# Fitting a nanobody to an acidic patch on an AsnC/Lrp ligand-binding domain

How does a binder grip a surface rich in carboxylates and exposed backbone, with few hydrophobic footholds? Such polar groups are well served by water, so covering them costs energy unless the binder supplies well-placed partners. That is the problem posed by this site on an AsnC/Lrp ligand-binding domain-containing transcription regulator. Nothing here is measured: the structures are computed, and every verdict on binding rests on the scoring of a modelled interface.

Target sequence: MAQAYVLLKVTPGYERNIVKELKDLPEVEDINELYGEWDIITKASVERIEDLDALLSEKMRKIEGVTLTSTMIVAEYKY

Starting nanobody: QVQLQESGGGLVQPGGSLRLSCAASGTSDLRYLAGWYRQAPGKERELVASINRYGGTRYAESVEGRFTISRDNVKNTLYLQMNSLKPEDTAMYYCRDYRKNSWGQGTQVTVSS

Here is the predicted structure of the unmutated complex.
């Protein structure tokens, strides 16, 4: 299992539709709208790392109004 | 201690139905991303269905149209309605809490004439 946070920049006025479409993605655990440089952060879980690439390229980036994404894979680090 | 407990398995004839339940207790939480997996003898565990916090669902191709995942957030309970059961559906069925990456002990489903 791999988990990632995805930051999204969006075209102004598309926020509600983008959030609605993200909610329909079964890999999505959580969605938050943000103030600042980025507009939305979402957390997703996939079975394999290659499934994350498909989620990003085939689904998230295809949503109308998404202009940029940045992906941070969750590290499995123990102190 | 078991914090996810599956129930509702059993022996059923082909074409029959079963409803599986998974009750969460303690720190387990099925109100976020949660799912059902199954493992047949000699096979790897596979995803059957999942449901996200917002109600978005995913199904394995082999069960789509026959199985329905649902959840009761008040009871912190996950369900799997299994219709039109086939011998190929015979497996141990497991509940998963994705946030904790934890599993129940499983409930056996056997489809045999």
């Amino acid at each position: 299992m791999a988990q990632a946070y995805v930051l999204l920049k969006v075209t102004p006025g598309y926020e509600r539709n983008i959030v609605k479409e993200l909610k329909d993605l079964p890999e999505v655990e959580d969605i938050n709208e943000l103030y600042g440089e980025w507009d939305i952060i979402t957390k997703a879980s996939v079975e394999r790392i290659e499934d994350l690439d498909a989620l990003l390229s085939e689904k998230m980036r295809k949503i109308e109004g998404v202009t940029l994404t940045s992906t941070m894979i969750v590290a499995e680090y123990k102190y | 201690q078991v914090q996810l407990q599956e129930s509702g398995g059993g022996l059923v004839q082909p074409g029959g139905s079963l409803r599986l339940s998974c009750a969460a207790s303690g720190t387990s939480d099925l109100r976020y991303l949660a799912g059902w997996y199954r493992q047949a003898p000699g096979k790897e565990r596979e995803l059957v269905a999942s449901i996200n916090r917002y109600g978005g669902t995913r199904y394995a191709e082999s069960v789509e149209g026959r199985f329905t995942i649902s959840r009761d957030n008040v009871k912190n309970t996950l369900y799997l309605q299994m219709n039109s059961l086939k011998p190929e559906d015979t497996a141990m069925y497991y509940c998963r809490d994705y946030r904790k990456n934890s599993w129940g002990q499983g409930t056996q489903v056997t489809v045999s004439s």

Numbering runs sequentially along each chain, with no antibody scheme. The target's site includes helical Lys23 and Asp24, a loop from Leu25 to Val28, and a strand from Glu29 to Ile31, with Met1, Gln3, Ser45 and Glu47 alongside. Each candidate is made from, and compared with, the best design so far, called the incumbent. All changes are to the binder.

## L33E and N101S

Q: The binder's Leu33, in CDR1, rests against target Glu29, and its Asn101, in CDR3, against Met1. What happens with glutamate and serine in their places?

A: Predicted affinity is lower, and the candidate has no reliable docked position. A new carboxylate may be repelled by Glu29, but the two changes cannot be judged separately.

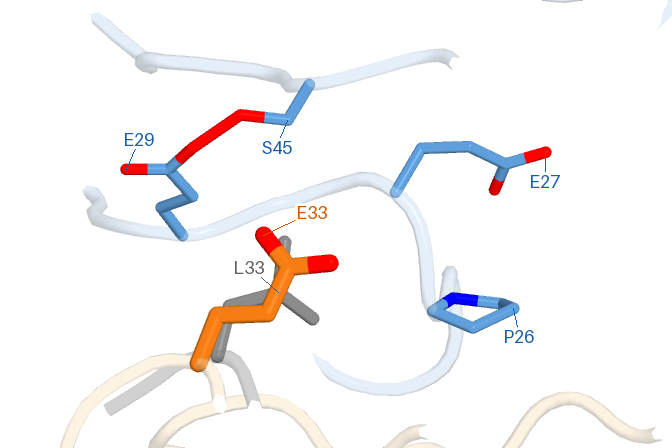
L33E near target Pro26, Glu27, Glu29 and Ser45, with the old side chain gray, the new one orange and target residues blue. Only one of the repeated predictions is pictured each time, with dashes for its possible hydrogen bonds; the text follows the consensus of the predictions, so the two can differ.

## G56D

Q: Gly56, in the binder's CDR2, only grazes target Lys23, Asp24 and Pro26. How does aspartate fare here?

A: It is predicted to impair binding, and the model settles on no clear arrangement. The added carboxylate may sit too close to Asp24 and the nearby backbone oxygens.

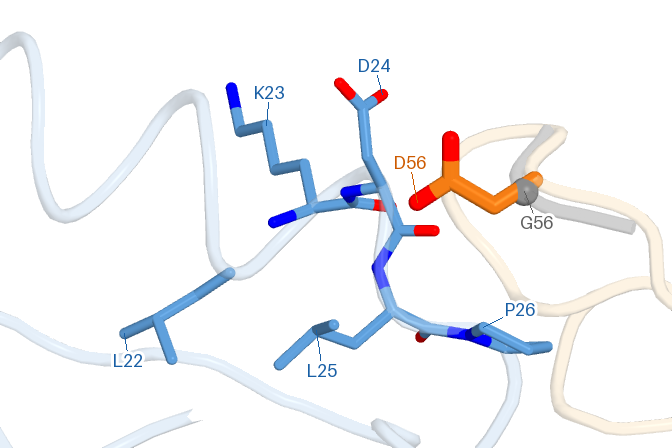
G56D laid onto the incumbent's pose, with target residues Leu22 through Pro26.

## R53Q

Q: The binder's Arg53, in CDR2, forms a salt bridge with target Asp30. What follows from a neutral glutamine?

A: Predicted affinity is about the same, so the incumbent stays. Gln53 hydrogen-bonds to Asp30 and to the backbone of Glu29, which plausibly makes up for the lost charge pair.

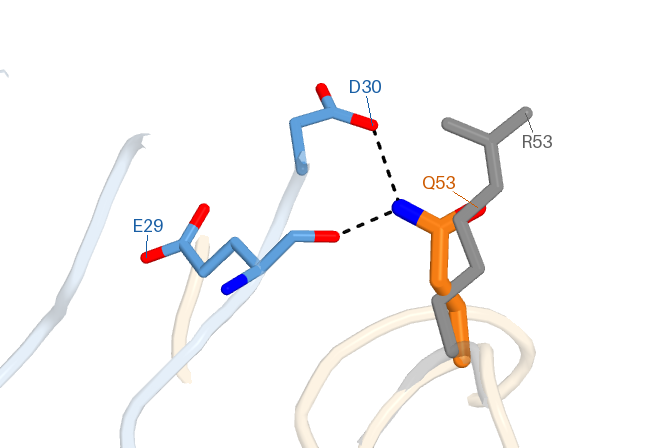
R53Q beside target Glu29 and Asp30.

## N52D and Y54T

Q: In CDR2, the binder's Asn52 hydrogen-bonds to the backbone of target Lys23, Leu25 and Val28 and lies against Pro26. Tyr54 packs against Lys23, Asp30 and Ile31, hydrogen-bonding to Asp30 and the Ile31 backbone. What do aspartate and threonine do here?

A: The candidate is inferior by the score, and its placement is uncertain. Aspartate lacks the amide that can donate to backbone carbonyls, and threonine lacks tyrosine's reach. Either loss could be responsible.

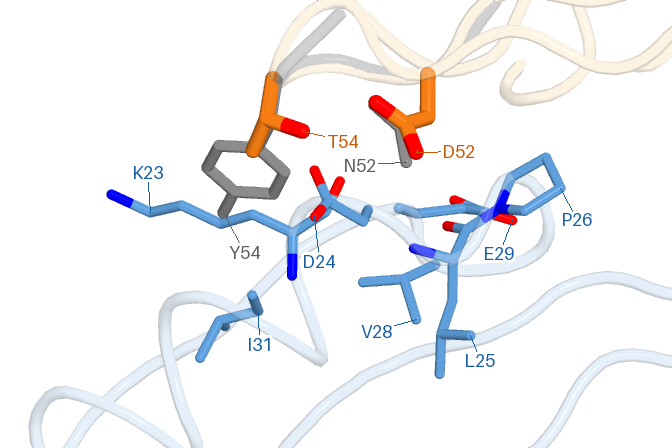
N52D and Y54T laid onto the incumbent's pose, with target Lys23 through Pro26, Val28, Glu29 and Ile31.

## N52I and Y54D

Q: What if binder Asn52, with its bonds to the target loop's backbone, becomes isoleucine, while Tyr54, which spans Lys23, Asp30 and Ile31, becomes aspartate?

A: This pair is predicted to bind more weakly, with no trustworthy complex to inspect. Isoleucine's side chain cannot hydrogen-bond, and aspartate would bring negative charge toward Asp30. Their shares in the result are unknown.

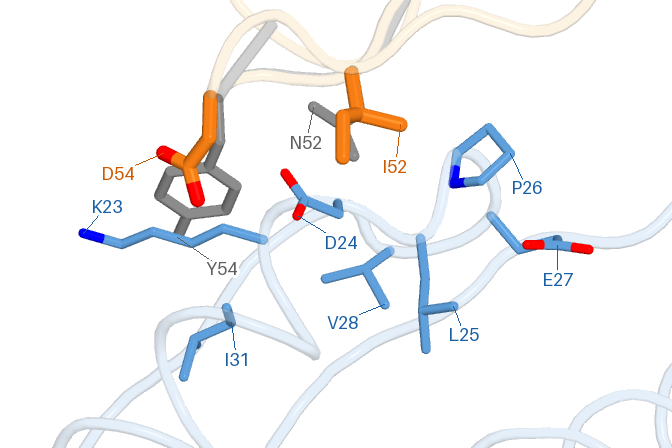
N52I and Y54D laid onto the incumbent's pose, with target Lys23 through Val28 and Ile31.

## N101Y

Q: The binder's Asn101 lies against target Met1. What does a tyrosine ring bring to that contact?

A: It lowers predicted affinity and leaves the docking in doubt. A ring can pack well against methionine, but there may be too little room for one here.

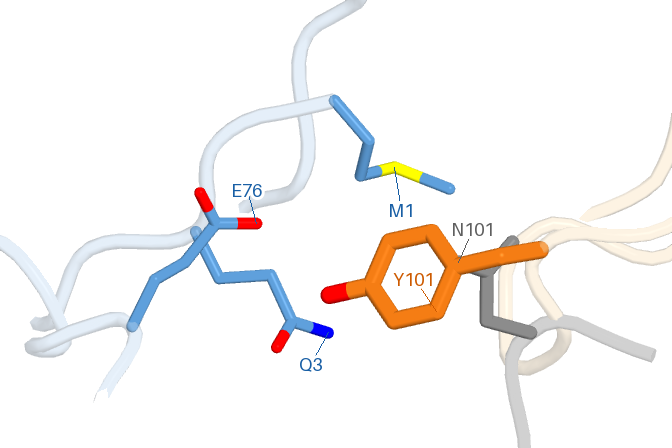
N101Y with target Met1, Gln3 and Glu76.

## N101Q

Q: Glutamine keeps the amide of binder Asn101, the neighbor of target Met1, and adds a methylene. How does it compare?

A: By the score it is inferior, again without a dependable pose. Asparagine's exact length or its effect on CDR3 shape may matter, though the Met1 contact alone does not explain such sensitivity.

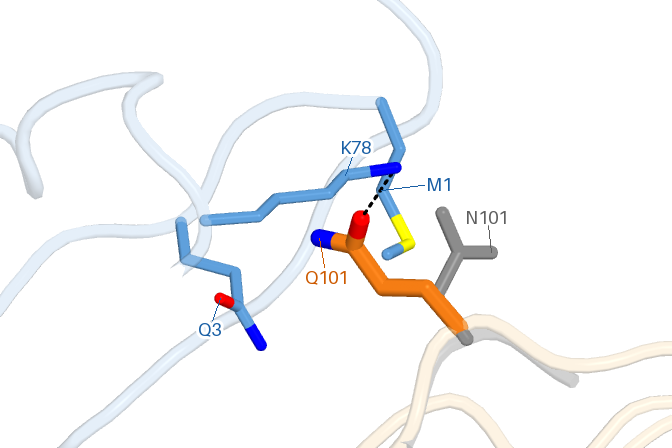
N101Q with target Met1, Gln3 and Lys78.

## L33S

Q: The binder's Leu33 leans on target Glu29. What happens when it shrinks to serine?

A: Predicted binding hardly moves, and the change is not kept. Ser33 only brushes Val28 and Glu29, while the binder's Arg53 now packs against Glu29. Leucine's contact seems either minor or easily replaced.

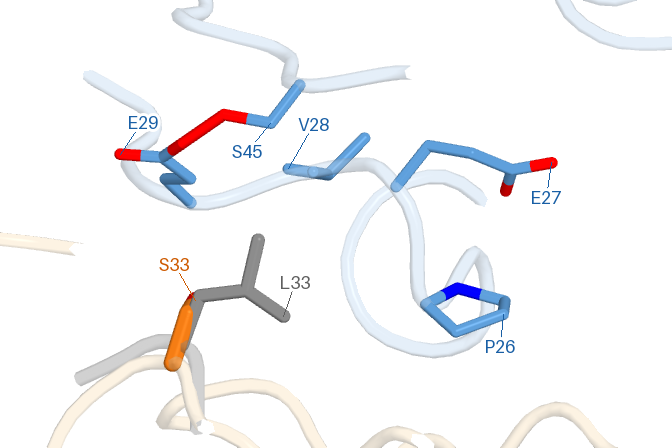
L33S with target Pro26 through Glu29 and Ser45.

## Y54I and G56I

Q: Binder Tyr54 engages target Lys23, Asp30 and Ile31, while Gly56 skims Lys23, Asp24 and Pro26. What does isoleucine at both positions do?

A: Predicted affinity falls, and no convincing complex emerges. Position 54 loses its ring and hydroxyl, and a branched side chain may crowd position 56. This candidate cannot separate those effects.

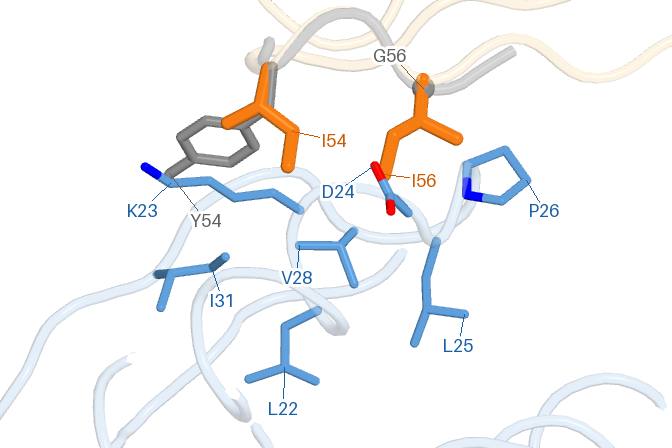
Y54I and G56I laid onto the incumbent's pose, with target Leu22 through Pro26, Val28 and Ile31.

## S50A

Q: Ser50, in the binder's CDR2, makes glancing contact with target Pro26. What comes of removing its hydroxyl?

A: The score is essentially level, so serine stays. Ala50 has no lasting contact with the target. Elsewhere, binder Arg53 packs against Glu29 and Arg58 forms a salt bridge with Glu27, without net predicted benefit. The hydroxyl appears dispensable.

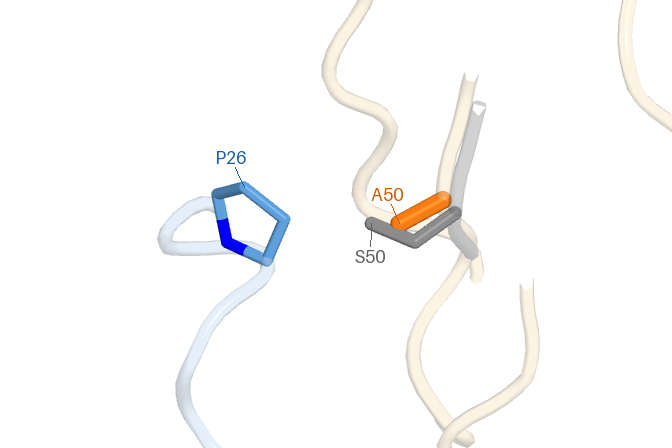
S50A near target Pro26.

## T57D

Q: Thr57, also in the binder's CDR2, just reaches target Pro26. How does aspartate do in its place?

A: It is predicted to improve binding, and this candidate becomes the incumbent. Asp57 still only grazes Pro26, while the binder's Arg99 gains packing against Glu29. The local contacts do not explain the gain, which may come from a shift in loop position.

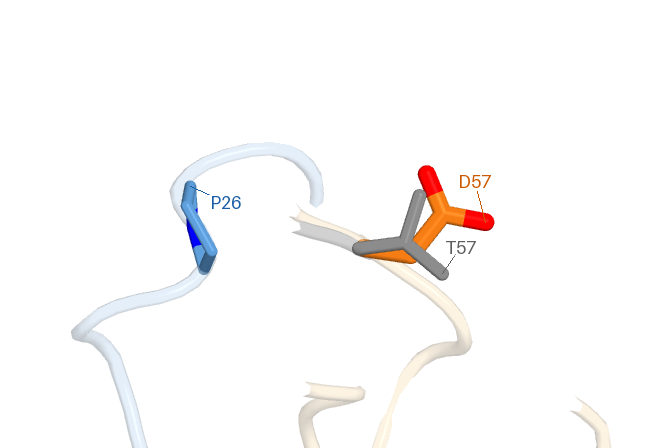
T57D near target Pro26.

## G56A

Q: With Asp57 in place, binder Gly56 still lies lightly against target Lys23, Asp24 and Pro26. What does adding a methyl group do?

A: Predicted affinity is much higher, and the change is carried forward. Ala56 packs against Asp24. A methyl probably fills a small gap without the charge of aspartate or the bulk of isoleucine, and it may also stiffen CDR2.

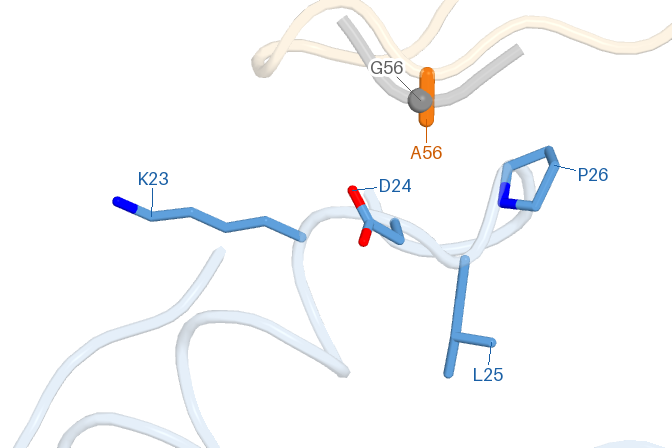
G56A with target Lys23, Asp24, Leu25 and Pro26.

## L33K and R58Y

Q: Binder Leu33 packs against target Glu29. In the incumbent, Arg58 of CDR2 rests on Pro26 and forms a salt bridge with Glu27. What do lysine at 33 and tyrosine at 58 achieve?

A: The candidate is predicted to bind more tightly and takes over as incumbent. Lys33 keeps the Glu29 packing and hydrogen-bonds to Ser45 and to the backbone of Pro26 and Ser45. Tyr58 gives up the salt bridge but stays on Pro26. An amine suits this oxygen-rich spot, and aromatic rings pair well with proline, but neither change can be credited alone.

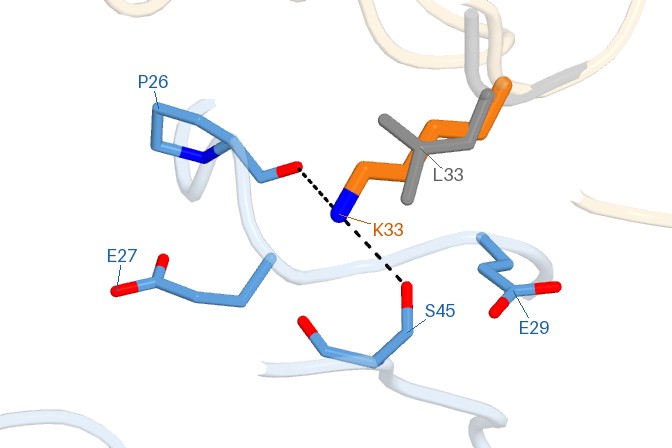
L33K with target Pro26, Glu27, Glu29 and Ser45.

## Y54P

Q: Binder Tyr54 still packs against target Lys23, Asp30 and Ile31 and hydrogen-bonds to Asp30 and the Ile31 backbone. What is the effect of proline?

A: Predicted binding is far weaker, and no firm pose is found. Proline cannot reproduce the long ring or the hydroxyl, and it may distort CDR2. This single change shows that the position is sensitive, without showing which loss matters most.

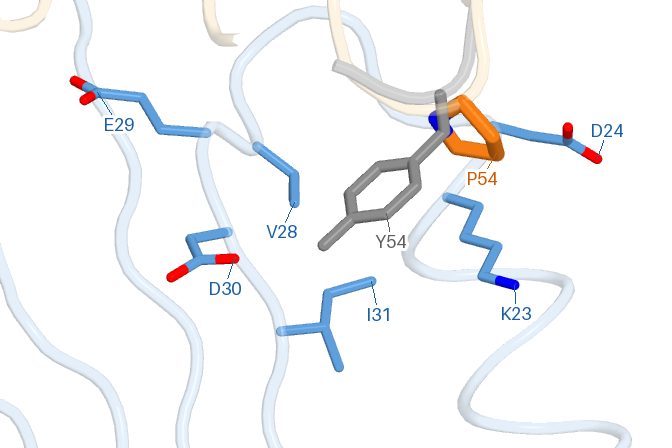
Y54P laid onto the incumbent's pose, with target Lys23, Asp24 and Val28 through Ile31.

## S28V

Q: Ser28, in the binder's CDR1, has no persistent contact with the target. Does valine make a difference?

A: Predicted affinity is practically unchanged, and the incumbent stands. Val28 makes no steady contact either, so this binder position probably lies outside the interface.

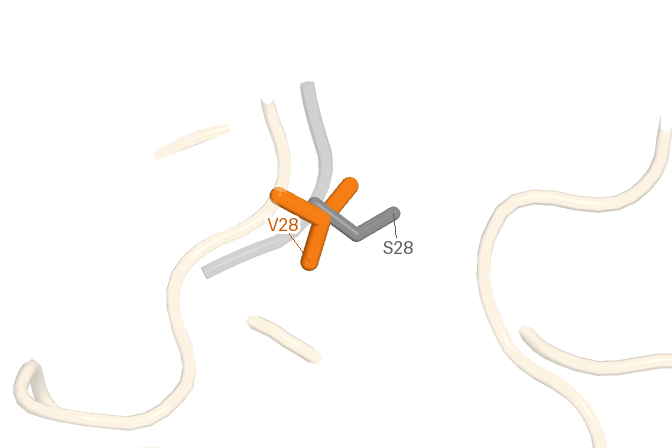
S28V, with no target residue close enough to be drawn.

## Y54R and N101L

Q: Binder Tyr54 lies across target Lys23, Asp30 and Ile31, and Asn101 touches Met1. How do arginine and leucine serve in their places?

A: The candidate is far inferior by the score, with no credible docking. Arginine could in principle pair with Asp30, and leucine with Met1, but such matching may count for less than shape. Both positions have already proved sensitive, so either change could account for the drop.

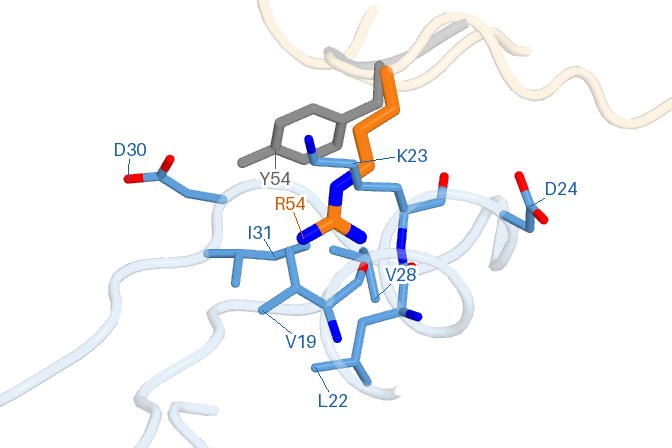
Y54R laid onto the incumbent's pose, with target Val19, Leu22, Lys23, Asp24, Val28, Asp30 and Ile31.

## R96D

Q: The binder's Arg96, in CDR3, forms a salt bridge with target Glu47 in the starting design and packs against Met1 in the incumbent. What does reversing its charge do?

A: It is predicted to impair binding severely. Asp96 holds no steady contact with the target. The shorter side chain loses Met1, and its negative charge is probably unwelcome near Glu47.

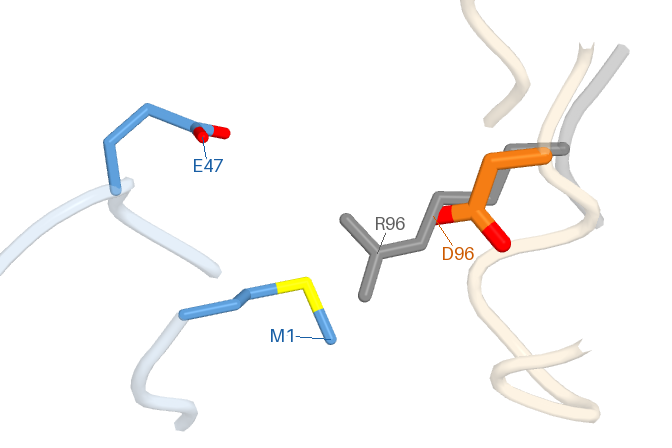
R96D with target Met1 and Glu47.

## Y58I

Q: The binder's Tyr58 sits against target Pro26. How does isoleucine compare?

A: Predicted affinity is lower, so tyrosine is retained. Ile58 still packs against Pro26, which suggests that a flat ring fits the proline better than a branched aliphatic group does.

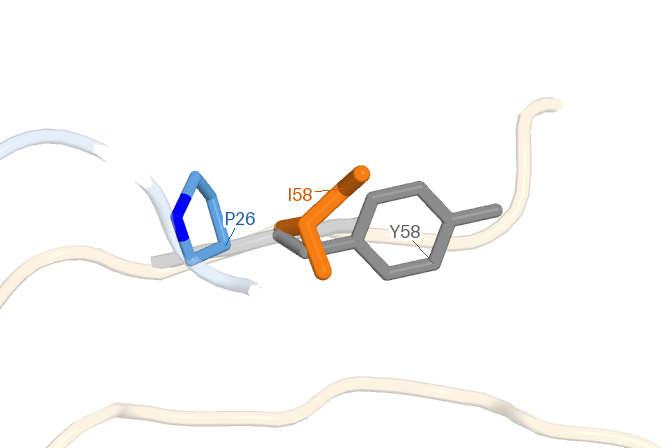
Y58I beside target Pro26.

## The resulting design and what the target wants

The best design carries L33K, G56A, T57D and R58Y. It is far superior to the start by the score, and its interface is predicted with confidence.

Final nanobody: QVQLQESGGGLVQPGGSLRLSCAASGTSDLRYKAGWYRQAPGKERELVASINRYGADYYAESVEGRFTISRDNVKNTLYLQMNSLKPEDTAMYYCRDYRKNSWGQGTQVTVSS

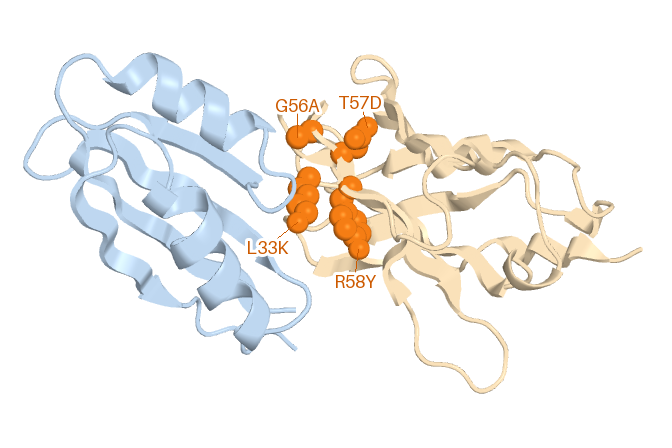
The whole final complex, with the target pale blue, the binder pale orange and the side chains that differ from the start as orange spheres.

The predictions favor an interface centered on the binder's CDR2. Asn52 offers an amide to the target loop's backbone, and Tyr54 brings a ring and hydroxyl to Lys23, Asp30 and Ile31. Every candidate altering either is inferior by the score, although Asn52 is never changed alone. Position 56 favors a small, neutral alanine against Asp24, and position 58 favors tyrosine over isoleucine on Pro26. Position 53 accepts arginine or glutamine as a partner for Asp30, and Asp57 helps for reasons that remain unclear.

Beyond CDR2, the modelled interface uses the binder's Lys33 as a long hydrogen-bond donor to target Pro26 and Ser45, a change favored in combination with Tyr58. Binder Arg96, Tyr98 and Asn101 gather around Met1, while framework Tyr37 and Leu47 meet target Glu47. Of these, Tyr98 and the framework pair are untested.

The predictions argue against replacing Tyr54, enlarging Asn101, or placing acids close to the target's carboxylates, as at binder positions 56 and 96 and possibly 33. They favor well-placed hydrogen-bond donors for the target's oxygens and closely fitted packing around them.